Biochemist: The target is a YlbF family regulator from a Lachnospiraceae bacterium: MSSIQKSTEDLIESVKSGAAYRRYRKCEKALKKYPGLSEKLDKLRGDIYRLYDGSNSEELLENTEELQRMYQEMHKIPEVNAYLEAETELILQVRNIYRRLVGEVGIEPPDM

The starting minibinder is: SDKARIKKLVDKIVDVTLKILLKRFRGEATEEEIKEAKEELKKYVEELAKVKGVPPGQLELFRFIAEHIDNEEKLIKIYAALVTFERYNF

Predicted complex (target, then binder):
Amino acid sequence: MSSIQKSTEDLIESVKSGAAYRRYRKCEKALKKYPGLSEKLDKLRGDIYRLYDGSNSEELLENTEELQRMYQEMHKIPEVNAYLEAETELILQVRNIYRRLVGEVGIEPPDM
Amino acid sequence: SDKARIKKLVDKIVDVTLKILLKRFRGEATEEEIKEAKEELKKYVEELAKVKGVPPGQLELFRFIAEHIDNEEKLIKIYAALVTFERYNF
């Protein structure tokens, strides 16, 4: 195993043993108490992505008001809010790791 | 290069948005912090709109975020769009 491979595995283990990851996993499990909710969130994310990826369709645009009502209902579920908070924190942690790495090795895009 | 400029602006927009969303989800965002985030996002989106080669859908997404970041009813939609964008663009 290369030195880089070992260090990468150690980093992954550190992330997974950290508070942000453990809270994310706890919230993910709690979300499963609501049948179909994870699938609904995945569908919602996919529909929004297709709208903004340039794959716009009249169907997605016509469904905007229905999507808004679904969002309002979902955020009133405490487990959804906790999950979104925990996911956001973990994403920020991973983004910081990436930013530090590319910055320290000098491959970050130049500043504007 | 235009690609490097797009990447830097998009990274700034994503970072500002995620940080204010985290505070909003925690109930810790002040009105002033939300206002400041909105103005910062509008500035970055305006700069991004001047760069050639930005996919129109991405620009529409970031305009939507900047316009609605202070609207509590749209926070989950903003979050879902941003996390999905991150998943497919990093």

Structural biologist: Every structure and binding effect here is a computer prediction, not a measurement.

Biochemist: What happens when the binder's Phe25 goes to Gln and Tyr79 to Arg?

Structural biologist: Predicted binding is essentially unchanged, so the starting design remains the parent. In helix 1, Gln25 keeps the target's Glu85 but loses Leu84 and a backbone hydrogen bond to Asn81. In helix 4, Arg79 trades tyrosine's hydrogen bond to target Glu87 for one to Asn81. The pose shifts, and gains may offset losses.

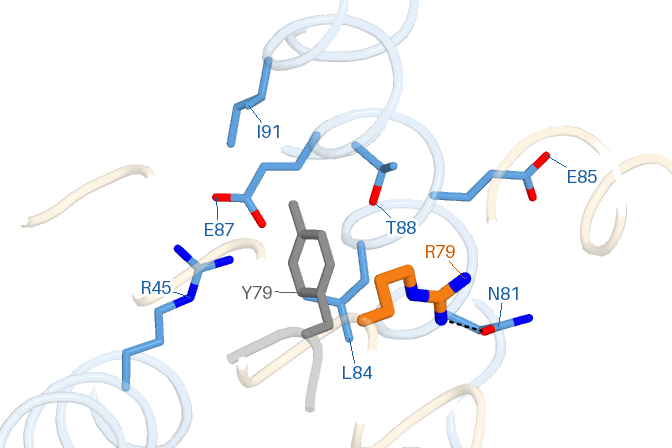
Tyr79 to Arg near target Asn81, Leu84 and Glu87, with the old side chain gray, the new one orange and target residues blue. The close-ups each come from a single predicted structure, whose polar contacts are dashed; only those that persist from model to model count as bonds in the text.

Biochemist: And Phe25 to Tyr alone?

Structural biologist: Predicted affinity is about the same, and the parent stays. Either ring lies against target Leu84 and Glu85, with the backbone bond to Asn81 intact, so the hydroxyl seems to add little.

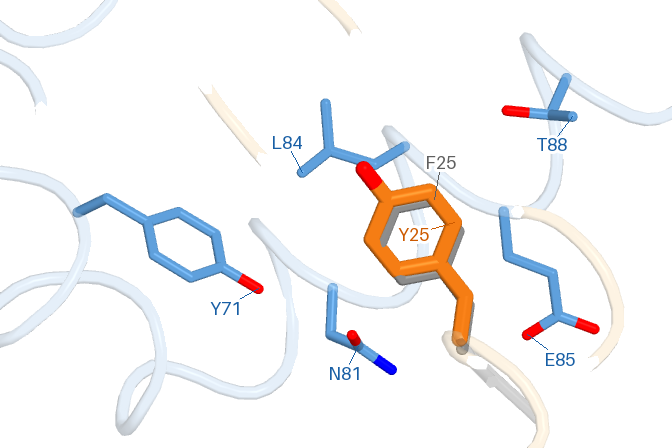
Phe25 to Tyr beside target Asn81, Leu84 and Glu85.

Biochemist: How about Glu73 to Thr in helix 4, with Asn89 to Gly in the terminal loop?

Structural biologist: This design is predicted to bind more tightly and becomes the parent. Thr73 gives up a hydrogen bond to target Gln72, and Gly89 only grazes Tyr49, but binder Phe90 now meets the target's Tyr49 and Tyr52. A more flexible tail may allow that, though neither mutation is tested alone.

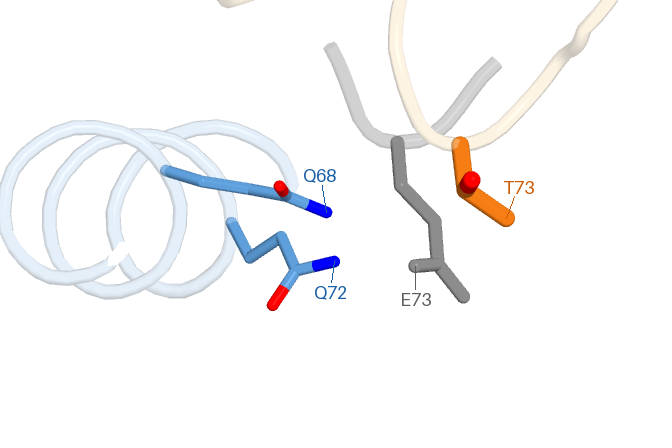
Glu73 to Thr near target Gln68 and Gln72.

Biochemist: What about Lys8 to Arg and Asp15 to Ala, both in helix 1?

Structural biologist: Predicted binding is sharply reduced, so neither is kept. Arg8 exchanges a salt bridge with target Glu108 for contacts along Pro109 to Asp111. Ala15 cannot form aspartate's salt bridges with target Arg95 and Arg99. Lost charge pairing at either site could be responsible.

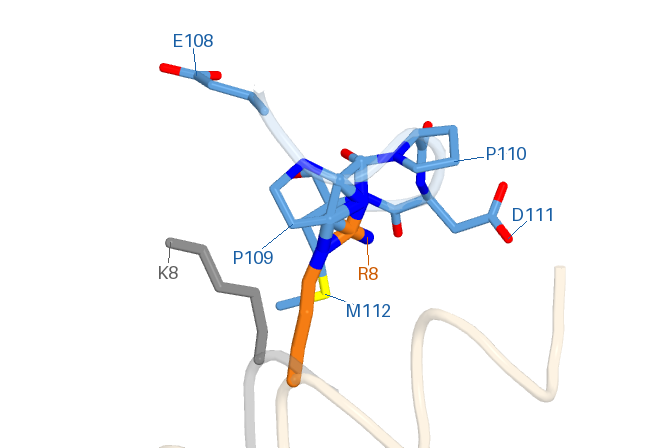
Lys8 to Arg beside target Glu108, Pro109, Pro110 and Asp111.

Biochemist: And Tyr79 to His with Glu86 to Trp, in helix 4?

Structural biologist: The predicted effect is positive, and both carry forward. His79 retains contact with target Leu84 and a hydrogen bond to Thr88, dropping those to Glu87 and the Leu84 backbone. Trp86 replaces a salt bridge to target Arg95 with packing against Ile91, Val94 and Arg95, plausibly covering a greasy patch.

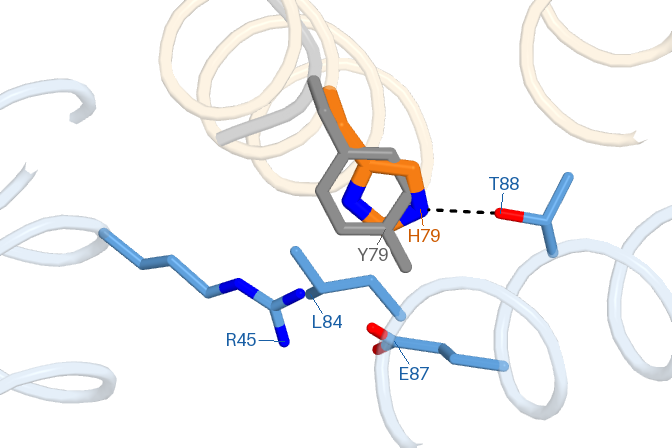
Tyr79 to His among target Leu84, Glu87 and Thr88.

Biochemist: What do Leu22 to Val in helix 1 and Lys77 to Arg in helix 4 do?

Structural biologist: They are predicted to diminish binding greatly and are dropped. Leu22 spans target Glu85, Thr88, Glu89 and Leu92, whereas the shorter valine reaches only Thr88 and Glu89. Arg77 rests against target Gln68, which lysine merely brushes, but binder Ala80 and Ala81 lose target Leu44 and Ile48. Thinner packing is a likely cause.

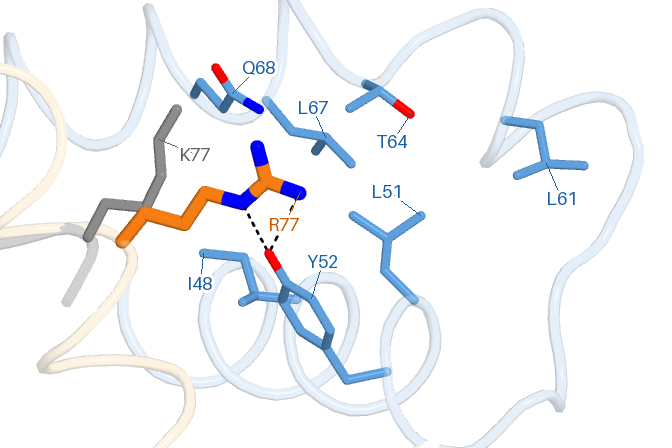
Lys77 to Arg near target Leu67 and Gln68.

Biochemist: And Lys77 to Ile by itself?

Structural biologist: Predicted affinity is higher, making this the parent. Where lysine hardly engages, isoleucine nestles against target Ile48, Leu67 and Gln68. This largely nonpolar spot appears to suit a branched hydrocarbon better than a long, charged side chain.

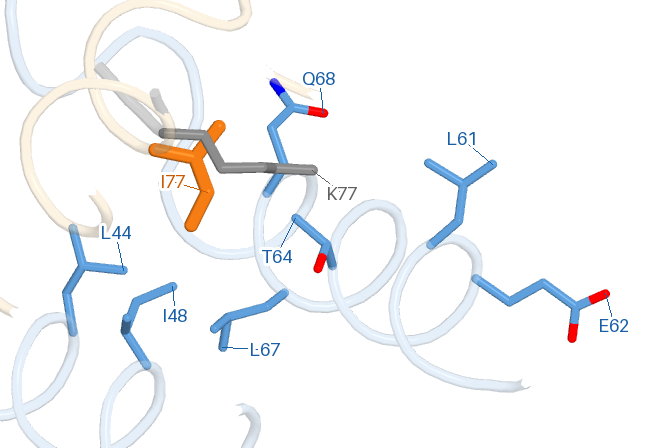
Lys77 to Ile among target Ile48, Leu67 and Gln68.

Biochemist: How do Ala81 to Gly and Trp86 to His fare in that helix?

Structural biologist: The design is predicted to bind much more weakly and is set aside. Gly81 lacks the methyl that meets target Ile48, and His86 loses tryptophan's hold on Ile91, Val94 and Arg95. Glycine may also loosen the helix; the two effects cannot be separated.

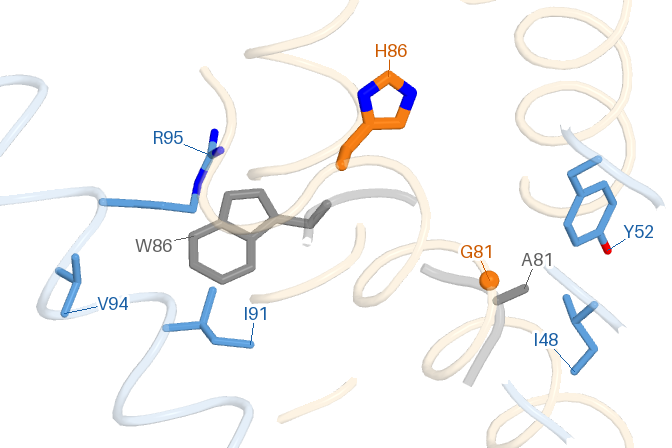
Trp86 to His and Ala81 to Gly, with target Ile48, Ile91, Val94 and Arg95.

Biochemist: What about Phe64 to Gly, in helix 3?

Structural biologist: The predicted effect is negative, so Phe64 stays. Its ring covers target Leu61, Thr64 and Glu65, while glycine makes no lasting contact. Helix 4 loses contacts with target His75 and Ile48 too, suggesting that the ring supports the surrounding interface.

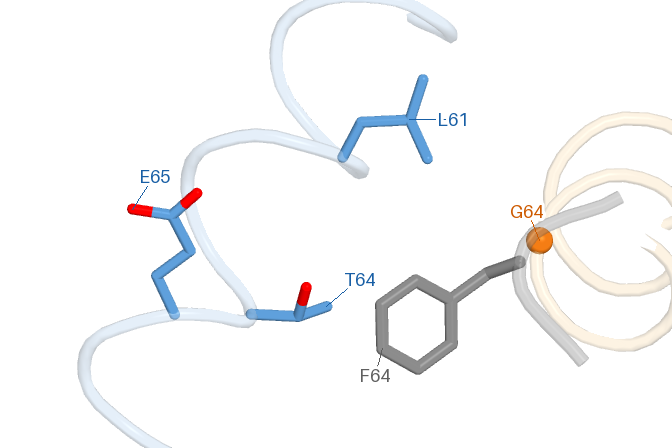
Phe64 to Gly beside target Leu61, Thr64 and Glu65.

Biochemist: And returning His79 to Tyr?

Structural biologist: Predicted affinity is far lower, and histidine is retained. Tyr79 still meets target Leu84 but hydrogen-bonds to Glu87 instead of Thr88, and binder Phe25, Glu60 and Phe64 each lose a contact. In this parent, the smaller ring may let the helices seat better.

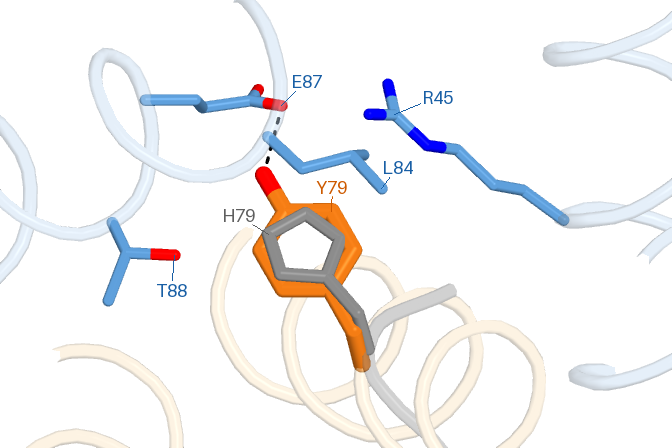
His79 to Tyr among target Leu84, Glu87 and Thr88.

Biochemist: What of Phe64 to Lys, with Arg87 to Phe in helix 4?

Structural biologist: Predicted binding is reduced, leaving the parent in place. Lys64 abandons the ring's patch and only skims target Tyr52. Phe87 removes a possible repulsion from target Arg45, but also a salt bridge with target Glu87. The result fits a preference for phenylalanine at 64, without isolating it.

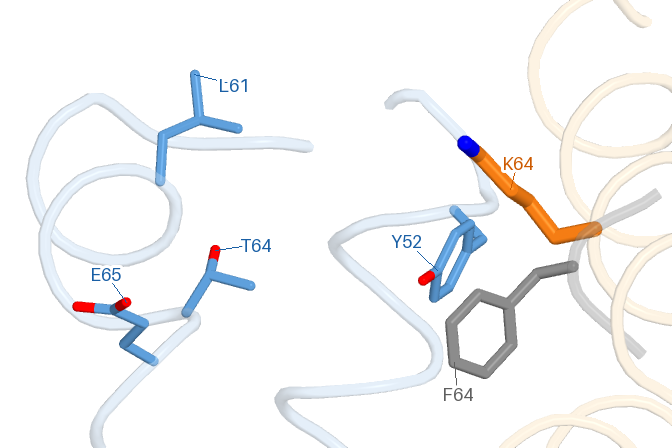
Phe64 to Lys near target Tyr52, Leu61, Thr64 and Glu65.

Biochemist: And His79 to Glu with Thr84 to Trp, both in helix 4?

Structural biologist: The pair is predicted to diminish binding and is not kept. Glu79 preserves the bond to target Thr88 and pairs with Arg45, but sits near the like-charged Glu87. Trp84 keeps target Tyr49 while leaving Ile48 for Arg45 and Gly46. Either repulsion or bulk could outweigh the new salt bridge.

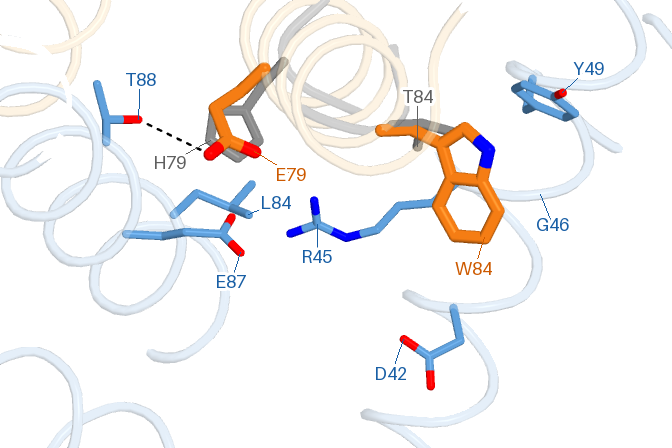
His79 to Glu and Thr84 to Trp, with target Arg45, Tyr49, Glu87 and Thr88.

Biochemist: How about Pro56 to Lys in helix 3 and Tyr88 to Phe in helix 4?

Structural biologist: The predicted effect is strongly negative, so the parent stands. Neither residue at 56 steadily contacts the target, and Phe88 loses tyrosine's contact with target Tyr49. The contacts hardly explain so large a drop; proline might matter for the binder's own shape.

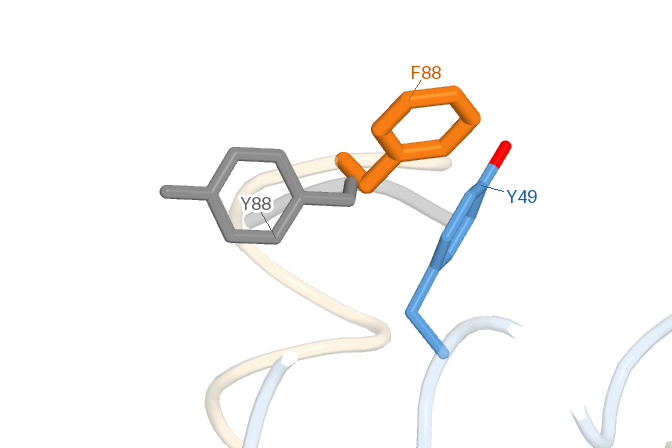
Tyr88 to Phe near target Tyr49.

Biochemist: What about Glu60 to Phe in helix 3 and Leu82 to Ala in helix 4?

Structural biologist: Together they are predicted to boost binding, giving a new parent. Glu60 touches only target Leu60, whereas Phe60 lies against Leu51, Leu61 and Thr64, a surface suited to a nonpolar ring. Position 82 has no stable target contact either way, although alanine could contribute indirectly.

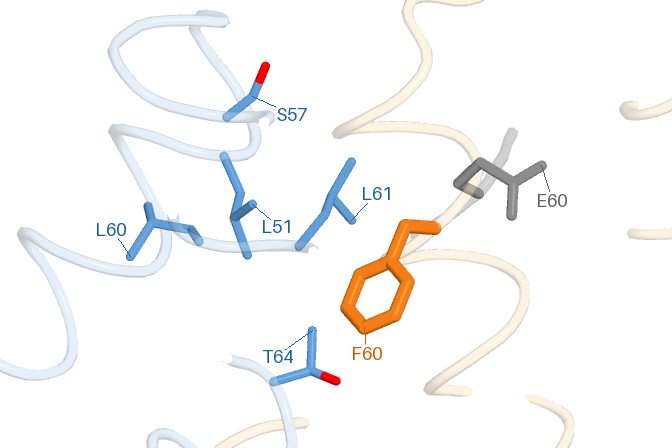
Glu60 to Phe among target Leu51, Leu60, Leu61 and Thr64.

Biochemist: And Ala80 to Gly with Trp86 to Asn, in helix 4?

Structural biologist: Predicted binding is about level, and the parent is kept. Gly80 largely loses alanine's packing against target Leu44 and Ile48. Asn86 swaps packing against target Ile91 and Arg95 for a hydrogen bond to Arg95, and binder His79 gains one to target Arg45. These may compensate, so tryptophan seems replaceable here.

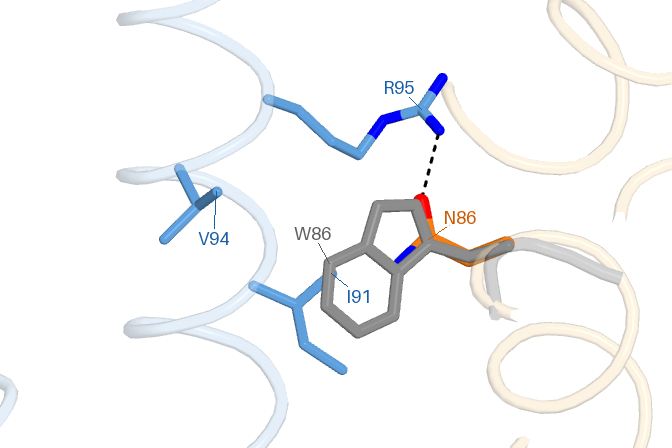
Trp86 to Asn near target Ile91, Val94 and Arg95.

Biochemist: What happens with Val14 to Trp in helix 1 and Thr84 to Trp?

Structural biologist: This design is predicted to bind far more weakly and is discarded. Trp14 makes less contact with target Arg95 than valine does. Trp84 leaves target Tyr52 and again meets Arg45, Gly46 and Tyr49, while binder Phe60 and Leu61 lose contacts. The bulky rings may displace the binder.

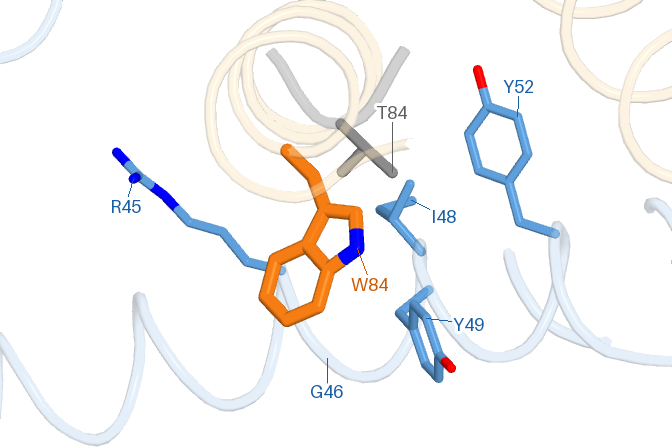
Thr84 to Trp among target Arg45, Gly46, Tyr49 and Tyr52.

Biochemist: And Lys8 to Glu, with Gln58 to Ser in helix 3?

Structural biologist: Predicted affinity is lower, so neither carries forward. Reversing the charge at 8 removes a salt bridge with target Asp111. Ser58, probably too short, loses glutamine's packing against target Tyr52 and its hydrogen bond to that residue's backbone.

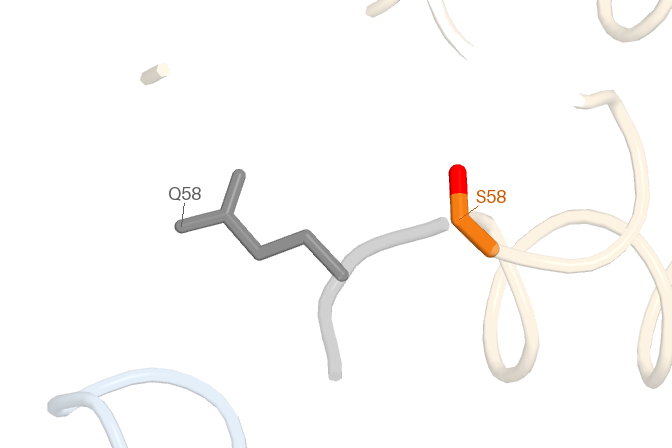
Gln58 to Ser, with the old binder laid onto the new pose and no target residue close enough to draw.

Biochemist: Which design comes out best overall?

Structural biologist: The current parent, carrying Glu60 to Phe, Glu73 to Thr, Lys77 to Ile, Tyr79 to His, Leu82 to Ala, Glu86 to Trp and Asn89 to Gly. It is predicted to bind far more tightly than the start, with a confidently modelled interface.

Its sequence is: SDKARIKKLVDKIVDVTLKILLKRFRGEATEEEIKEAKEELKKYVEELAKVKGVPPGQLFLFRFIAEHIDNETKLIIIHAAAVTFWRYGF

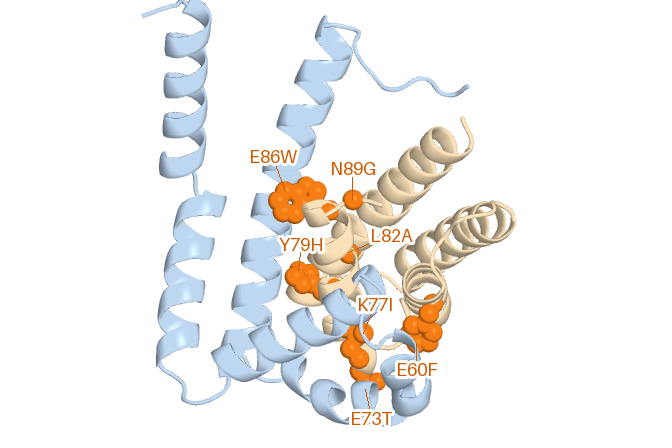
The final complex, with the target pale blue, the binder pale orange and side chains that differ from the start as orange spheres.

Biochemist: So what does this target want from a binder?

Structural biologist: The predictions favor nonpolar packing flanked by matched charges. In binder helix 1, that means Lys8 near the target's acidic tail, Asp11 and Asp15 facing Arg95 and Arg99, Leu18 and Leu22 against Thr88 and Leu92, and Arg26 facing Glu85 and Glu89. Binder helix 3 offers phenylalanines at 60 and 64 to the surface between target Leu51 and Gln68, with Gln58 reaching Tyr52.

In helix 4, single mutations give the clearest evidence: isoleucine over lysine at 77, and histidine over tyrosine at 79, where it bonds to target Thr88. Trp86 covers target Ile91, though asparagine can be tolerated there.

The predictions argue against stripping the ring from 64. Less certainly, since these mutations come in pairs, they discourage breaking helix 1's salt bridges, shortening Leu22 or Ala81, replacing Pro56 or Tyr88, and placing tryptophan at 14 or 84.